# A minibinder and its variants against a DUF3859 protein

A tryptophan on the target's C-terminal helix stands out at this site, with several binder side chains gathered around its ring. The target is a DUF3859 domain-containing protein from Alteromonadales, and its partner is a helical minibinder of 93 residues. Every structure and outcome here is a computational prediction, untested by experiment.

Target sequence: MSKLRMFFEISSYGIYENWDEKSKSLPKIKTFTTNIPTQLEIEFGFILKAKKSKGKRLDWTIFHPDVPDESGETMPPFQGVVYVRNNDWEFYLGDTVWAPIHDKIGDWRMVIACDGKVIAQKTFSLLVEHGDSEIQFWKKEAIRAVLNH

Starting binder: MSLIEEFKKNPDLSFDEIVALGLEFLKRLEKEPEITPEEVQTVYLLKEYFKELIEKGRVKNEPIVKEALRYIKRLQKRIFKEEREKRERLRQQ

Modelled complex:
């Protein structure tokens, strides 16, 4: 690997510890995995290392499942821009599972591009969680509503 | 005590009684300065359940269901706004 030119690599990926939203530090890696339990408040994503690329524009995209907006229509992929702050820089791209959890199940593809080229990407599989007692309770009530004459 | 715990303690509730308890829960949430993620999940689950009760003709007291749906609609607008703001703050790092 050449140390004389721009270089990008994923340094960690998976489940991170939740951190104070006001903090300027990176989240701490908890578990290296692409298989994510779909639980409220779980933090998942990856940390990119960016070398010798100060000032470069990074375009990020998160391709999510059919997560609806307020009107019920599927939201477009989440998108944003960040600029590399120094020549030895780290950046966290991730998301937090929010309610309702059922529409977050599926594949989440997180992509970073620079100068029109994909420089990092990772796909996370958000898995069905068994034993969520509230979801099971409401499913039973819905069945009761169907069967009650 | 959570809404589910109240329902479990009263297993013989009619569908109209369930909607009434759900409405009391929704009214309480509207007054709270913050709604927990678990409470947000309950609002979404309750919405789907009330839609099922209406669709299957199980609720006799239509005004109470309509009132509950109005609270859900207002809570969802607040929830969407708060989630959008939280996500924008996290992305600004």
């Amino acid at each position: 690997m050449s140390k004389l030119r721009m270089f990008f690599e994923i340094s960690s990926y998976g489940i991170y510890e939740n951190w104070d939203e006001k903090s300027k530090s990176l989240p701490k890696i908890k578990t290296f995995t692409t298989n994510i339990p779909t639980q409220l408040e779980i933090e998942f994503g990856f940390i990119l290392k960016a070398k010798k690329s100060k000032g470069k524009r990074l375009d990020w995209t998160i391709f999510h499942p059919d997560v609806p907006d307020e009107s019920g229509e599927t939201m477009p992929p989440f998108q944003g821009v960040v600029y590399v702050r120094n020549n030895d820089w780290e950046f966290y791209l991730g998301d937090t599972v929010w309610a309702p959890i059922h529409d977050k199940i599926g594949d989440w593809r997180m992509v970073i591009a620079c100068d029109g080229k994909v420089i990092a990407q990772k796909t996370f599989s958000l898995l069905v969680e068994h034993g969520d007692s509230e979801i099971q309770f409401w499913k039973k009530e819905a069945i009761r509503a169907v069967l009650n004459h | 005590m959570s809404l589910i715990e109240e329902f479990k303690k009263n297993p013989d509730l009619s569908f109209d009684e369930i909607v009434a308890l759900g409405l009391e829960f929704l009214k309480r949430l509207e007054k709270e300065p913050e709604i927990t993620p678990e409470e947000v999940q309950t609002v979404y689950l309750l919405k789907e359940y009330f839609k099922e009760l209406i669709e299957k003709g199980r609720v006799k007291n239509e005004p109470i269901v309509k009132e509950a749906l109005r609270y859900i609609k207002r809570l969802q607008k607040r929830i969407f706004k708060e989630e959008r703001e939280k996500r924008e703050r996290l992305r600004q790092q």

The tryptophan is target W138, surrounded by binder L3 and F7 from helix 1 and L45, L46 and Y49 from helix 3. Binder F15 and R58 meet the far end of the same target helix, while binder helix 4 covers a separate acidic and aromatic patch. Each mutant is built on, and compared with, the best design so far, called the working design.

## 1. F80G/L90F

Set against the starting design, the F80G/L90F mutant is predicted to bind less well. Both positions lie in helix 4, where F80 rests against target D69 and E70, and L90 against target E21. Glycine removes a side chain and tends to loosen helices, while phenylalanine adds bulk. The mutant cannot be placed reliably, and either mutation could be responsible.

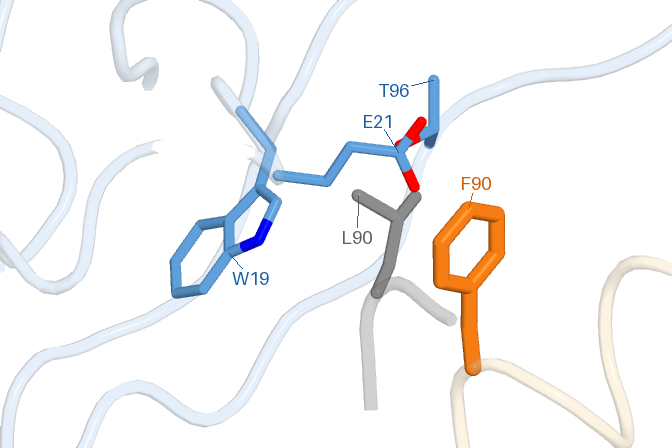
L90F beside target W19, E21 and T96, with the old side chain gray, the new one orange and target residues blue. Only one of the repeated predictions is pictured each time, with dashes for its possible hydrogen bonds; the description keeps to bonds found in a majority of the models.

## 2. E38Y/R58E

For E38Y/R58E, computed binding is essentially unaltered. In helix 3, E38 only grazes target L40 and E134, whereas tyrosine reaches target W138. Loop residue R58 hydrogen-bonds to the target backbone at A145, V146 and N148, but glutamate finds no lasting partner. The binder shifts and helix 1 loses contacts, so gains and losses may cancel. Neither mutation is kept.

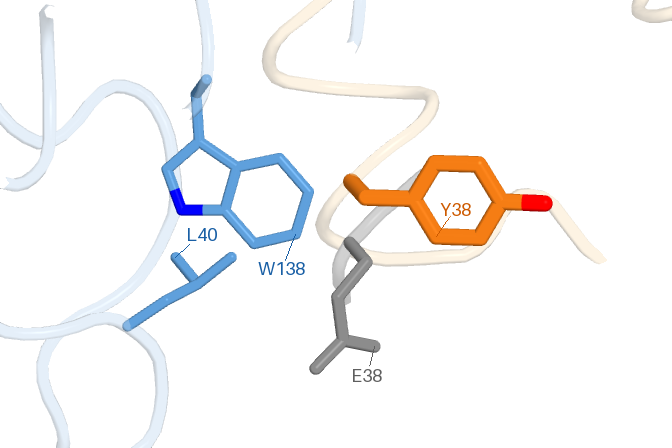
E38Y with target L40 and W138.

## 3. E38K/R58E

The binder bearing E38K/R58E performs like the working design in the prediction, and is set aside. K38 lies against target F137, and E58 again lets go of the target's tail. As the binder shifts, its E6 meets target I135 and its Q41 meets target E134, while I4, F7 and K8 lose contacts. A tie amid such rearrangement says little about either mutation alone.

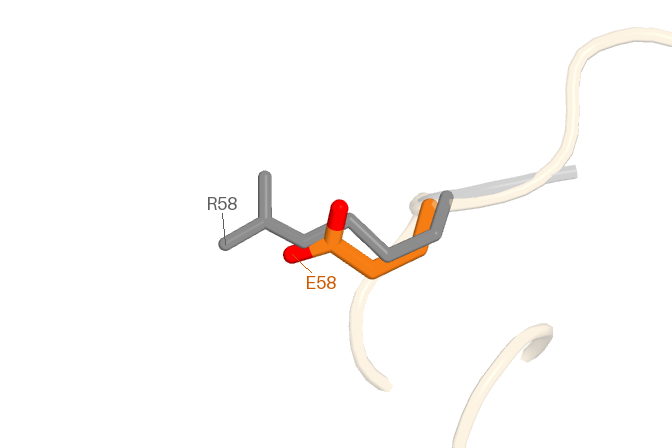
R58E, with the old binder laid onto the new pose and no target residue near enough to draw.

## 4. Q41M/R58Y

Next is Q41M/R58Y, and the predicted call is sharply reduced binding. Both original side chains hydrogen-bond to target backbone, Q41 from helix 3 to I101 and R58 to the tail. Methionine cannot replace the amide's bond, and tyrosine is a poor mimic of arginine's spread of donors. Losing both anchors may be the cause, though no dependable pose is available to check.

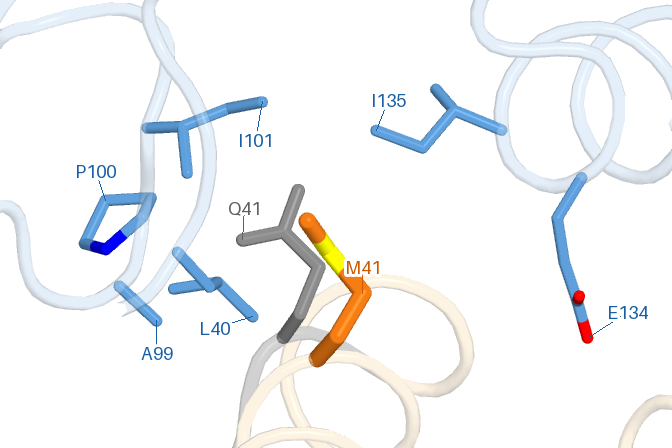
Q41M among target L40, A99, P100, I101, E134 and I135.

## 5. R87F/Q93L

R87F/Q93L is expected to make the binder inferior to the working design. R87, in helix 4, lies against target F78 and W98 and forms a salt bridge with target D95, while the terminal Q93 has no regular partner. Phenylalanine could suit the aromatics but cannot pair with the acid. That is a plausible cost, although the mutant's placement is uncertain and Q93L may contribute.

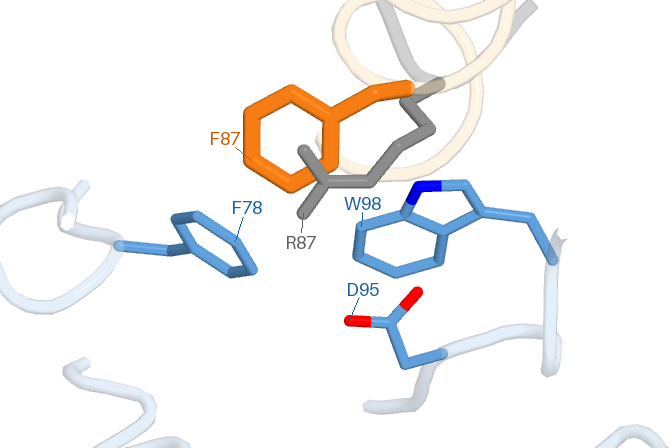
R87F beside target F78, D95 and W98.

## 6. E38D/Y44L

The predicted affinity of E38D/Y44L decreases. In helix 3, Y44 covers target A99 and P100, and aromatic rings generally sit well against proline. Leucine lacks that flat face, while aspartate shortens a side chain that hardly reaches the target. I suspect the lost ring, but without a trustworthy pose or a single mutant, this remains an inference.

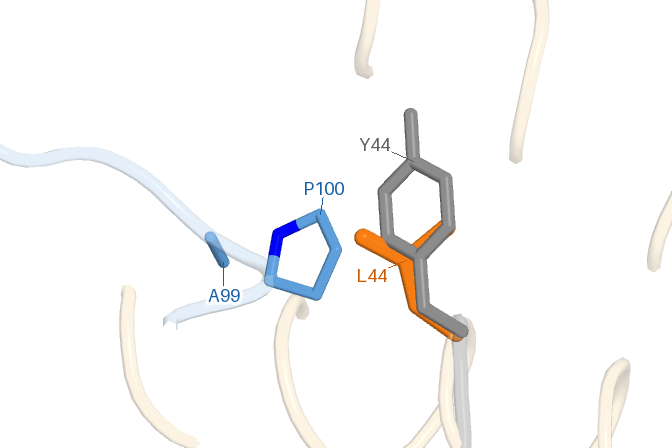
Y44L with target A99 and P100.

## 7. R89H

Compared with the working design, R89H is indistinguishable in predicted binding. In helix 4, the salt bridge to target E21 becomes a simple contact. Elsewhere, binder E52 reaches target A142 and binder R87 leaves target F78. The charge pair seems dispensable, as exposed salt bridges often are, but histidine offers no advantage and R89 stays.

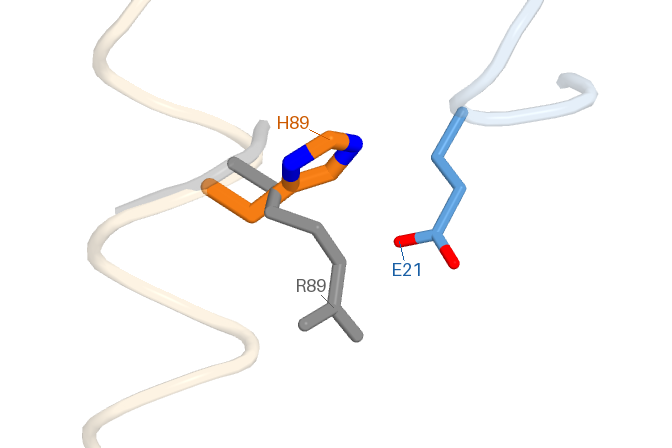
R89H beside target E21.

## 8. L90Y

L90Y gives tighter computed binding. Where leucine leans on target E21, tyrosine extends from helix 4 to target E43, G94 and D95, hydrogen-bonding to E43 and to the backbone of D95. A ring tipped with a hydroxyl appears to suit this polar patch, supplying both surface and hydrogen bonds. This mutant becomes the working design.

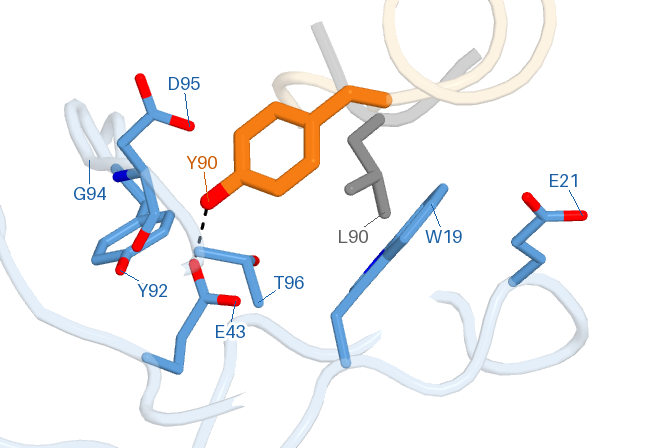
L90Y among target W19, E21, E43, G94 and D95.

## 9. E48D/Y90L

The binder carrying E48D/Y90L is predicted to underperform the working design. Back at position 90, leucine gives up the tyrosine's hydrogen bonds and merely brushes target E21. In helix 3, E48 has no stable contact and D48 scarcely reaches target H102. Undoing the previous gain could account for the result, and Y90 stays.

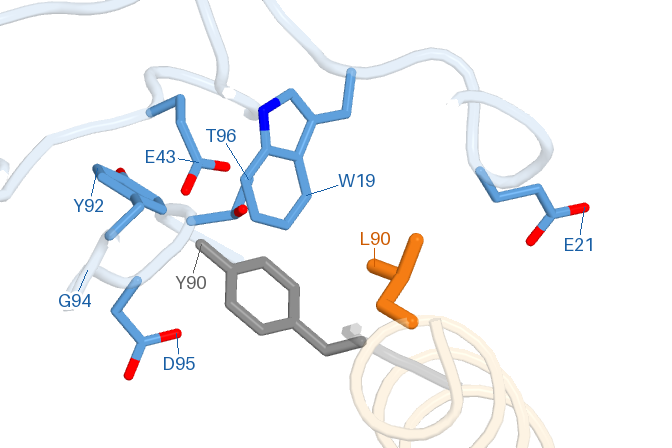
Y90L with target W19, E21, E43, G94 and D95.

## 10. I4H/E38K

For I4H/E38K, the prediction is enhanced binding. In helix 1, H4 keeps the isoleucine's contacts with target E134 and F137, leaves target W138 and adds a hydrogen bond to target S133. K38 forms salt bridges with target D132 and E134, putting a positive charge where an acid faced an acidic surface. Binder R58 also gains a hydrogen bond to target H149. Both mutations make chemical sense, and they pass into the working design with the credit undivided.

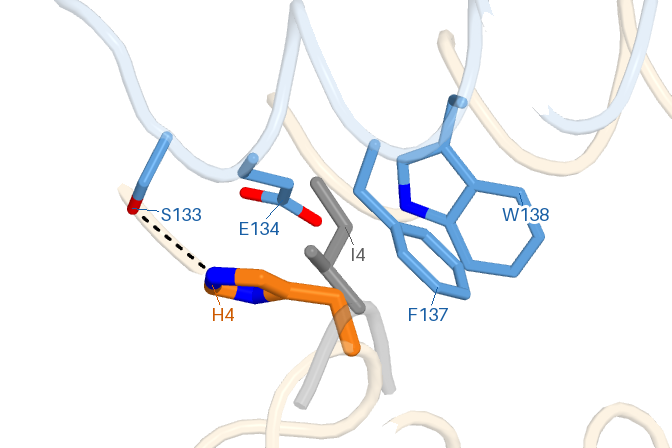
I4H beside target S133, E134, F137 and W138.

## 11. F7M/Q41L

F7M/Q41L leaves modelled binding on par with the working design. M7 preserves helix 1's contacts with target F137 and W138. L41 forfeits the backbone bond to target I101 and touches target A99 instead. Other contacts reshuffle, with binder I18 reaching target W138, which may compensate. The glutamine's bond thus seems replaceable in this setting, but neither mutation is retained.

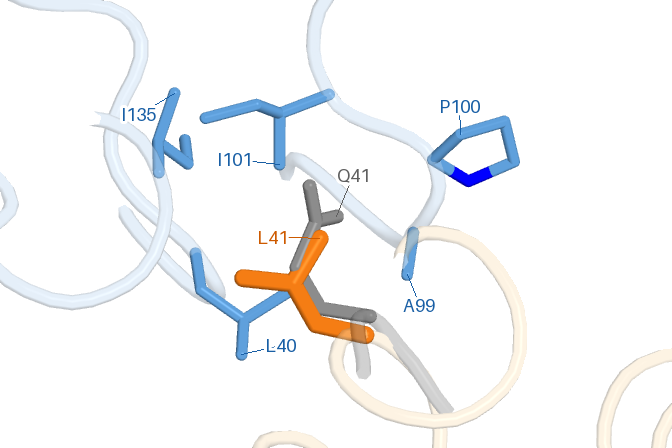
Q41L among target L40, A99, P100, I101 and I135.

## 12. F7L/Y90L

With F7L/Y90L, predicted affinity increases. L7 meets target F137 and W138 as phenylalanine does. L90 sits against target W19 and E21 without the tyrosine's hydrogen bonds, binder R91 loses its salt bridge to target D95, and binder K38 picks up target L40. These contacts do not readily explain the gain. Since tyrosine beats leucine in mutant 8, a better fit of L7 is a tempting reading, but the background has changed and F7L is not tested alone. Both mutations enter the working design.

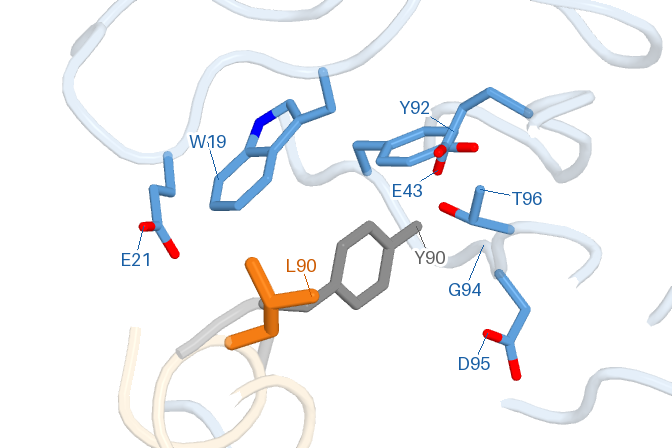
Y90L near target W19, E21, E43, G94 and D95.

## 13. R58H

Set beside the working design, R58H shows no clear difference in predicted binding. Histidine still lies against target A145 and N148 and keeps the backbone hydrogen bond to A145, losing the one to N148. Binder K56 also reaches target H149. A smaller donor apparently suffices in this loop, though R58 remains in the working design.

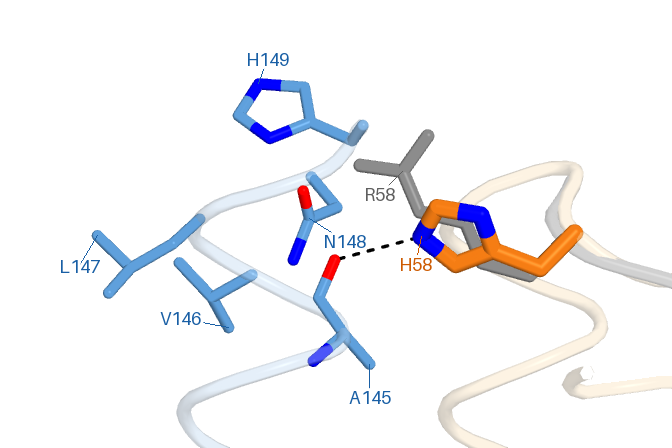
R58H alongside target A145, V146, L147, N148 and H149.

## 14. T42H/Y49R

Computed binding for T42H/Y49R is far weaker. Both positions are in helix 3, and H42 preserves the threonine's hydrogen bond to target E134. Y49 spans target W138, E141 and A142 and hydrogen-bonds to E141, whereas arginine retains only A142. The binder shifts, and its H4, F15 and K38 lose contacts. Removing the ring beside the tryptophan looks costly, although the bulkier H42 could also displace the helix.

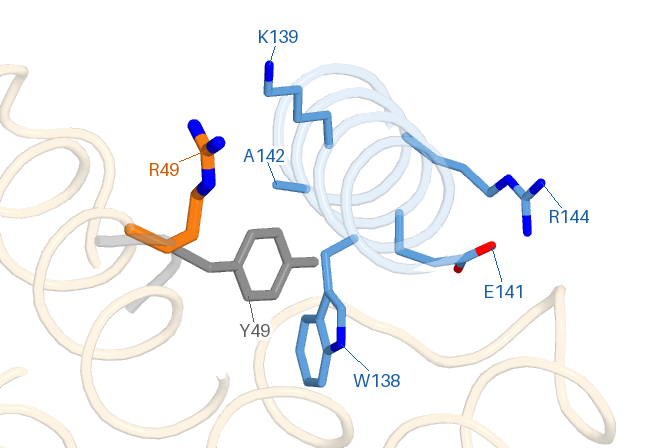
Y49R with target W138, K139, E141, A142 and R144.

## 15. Q41F/T42H

The binder bearing Q41F/T42H falls far short of the working design in the prediction. Q41 fits against target L40 and I101 and bonds to the latter's backbone, while T42 bonds to target E134. No reliable complex emerges for the mutant. Since leucine is tolerated at position 41 in mutant 11, crowding by adjacent rings seems a better explanation than the lost amide alone.

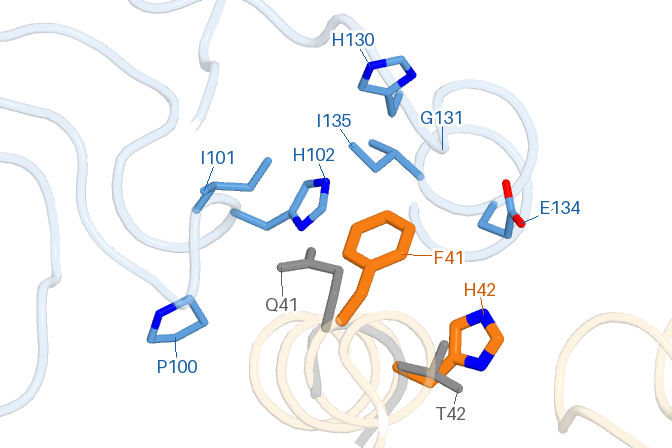
Q41F and T42H among target P100, I101, H102, E134 and I135.

## 16. H4L/L45R

Turning to H4L/L45R, the predicted call is greatly reduced binding. L4 stays against target E134 and F137 but cannot hydrogen-bond to target S133. In helix 3, R45 keeps the leucine's contact with target W138 and loses that with E134, and binder K38 loses its salt bridge to the same acid. A long, charged side chain probably disrupts this hydrophobic centre despite the nearby acids, though H4L may share the blame.

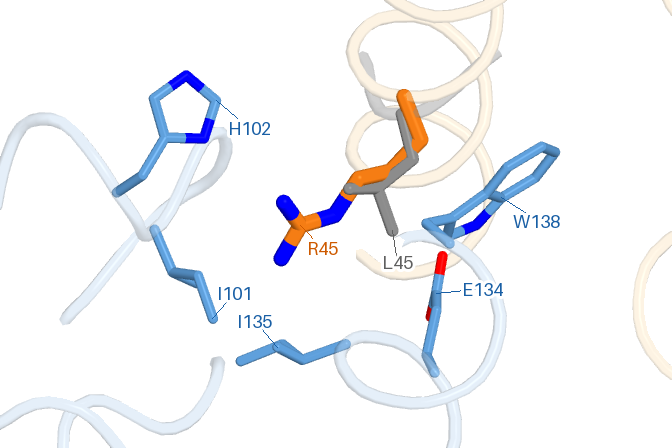
L45R among target I101, H102, E134, I135 and W138.

## 17. F15D/A20F

F15D/A20F is expected to leave the binder far inferior to the working design. In helix 2, F15 lies across target R144 and A145, while A20 makes no persistent contact. Aspartate might seem a match for the arginine, but it sacrifices a broad nonpolar surface, and phenylalanine at position 20 could disturb the binder's own fold. The mutant's position is too uncertain to distinguish these ideas.

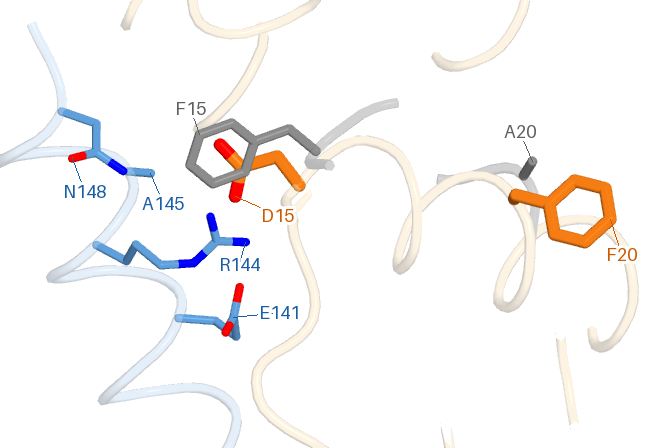
F15D and A20F laid onto the earlier design's pose, with target E141, R144, A145 and N148.

## 18. V40I

Predicted affinity is maintained with V40I. Either side chain reaches from helix 3 to target A99, so the extra carbon finds no new partner. Binder R91 regains its salt bridge to target D95, while binder K38 leaves target L40. With no net benefit, V40 stays.

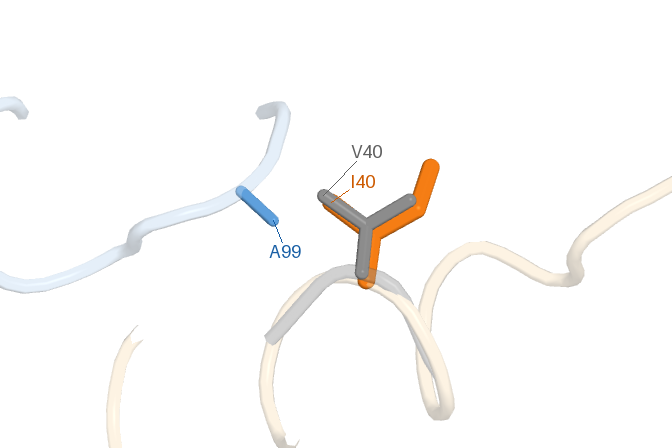
V40I beside target A99.

## The best design and what the target favors

The best design is mutant 12, which differs from the start by I4H/F7L/E38K. It ranks far above the start in predicted binding, and its interface is modelled with confidence.

Final sequence: MSLHEELKKNPDLSFDEIVALGLEFLKRLEKEPEITPKEVQTVYLLKEYFKELIEKGRVKNEPIVKEALRYIKRLQKRIFKEEREKRERLRQQ

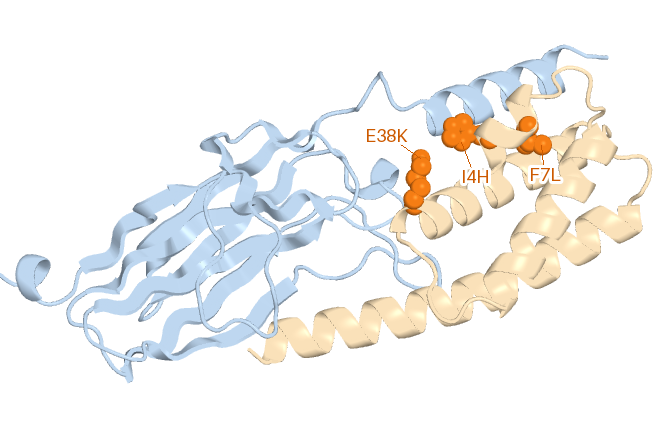
The final complex, with the target pale blue, the binder pale orange and side chains that differ from the start as orange spheres.

The predictions favor a hydrophobic cradle for target F137 and W138, built from binder L3, L7, I18, L45, L46 and Y49. Position 7 need not be aromatic. Rings appear worth keeping at binder 15, 44, 49 and 80, although the evidence for each comes from a double mutant.

Around the cradle, they favor polar partners: binder H4 for target S133, binder K38 and the compact T42 for target E134, and a donor such as arginine or histidine at binder 58 for the target's tail. Binder 41 accommodates glutamine or, alongside F7M, leucine. In helix 4, R87 matches a patch that is both aromatic and acidic. Binder 40 and 89 tolerate modest changes, while 90 needs judging in context, since tyrosine helps alone but leucine appears in the best design.

The changes to avoid, as far as paired mutations can show, are charges replacing binder F15, L45 or Y49, bulky rings at both 41 and 42, and the joint loss of the backbone anchors at 41 and 58. These accompany the largest predicted losses in binding.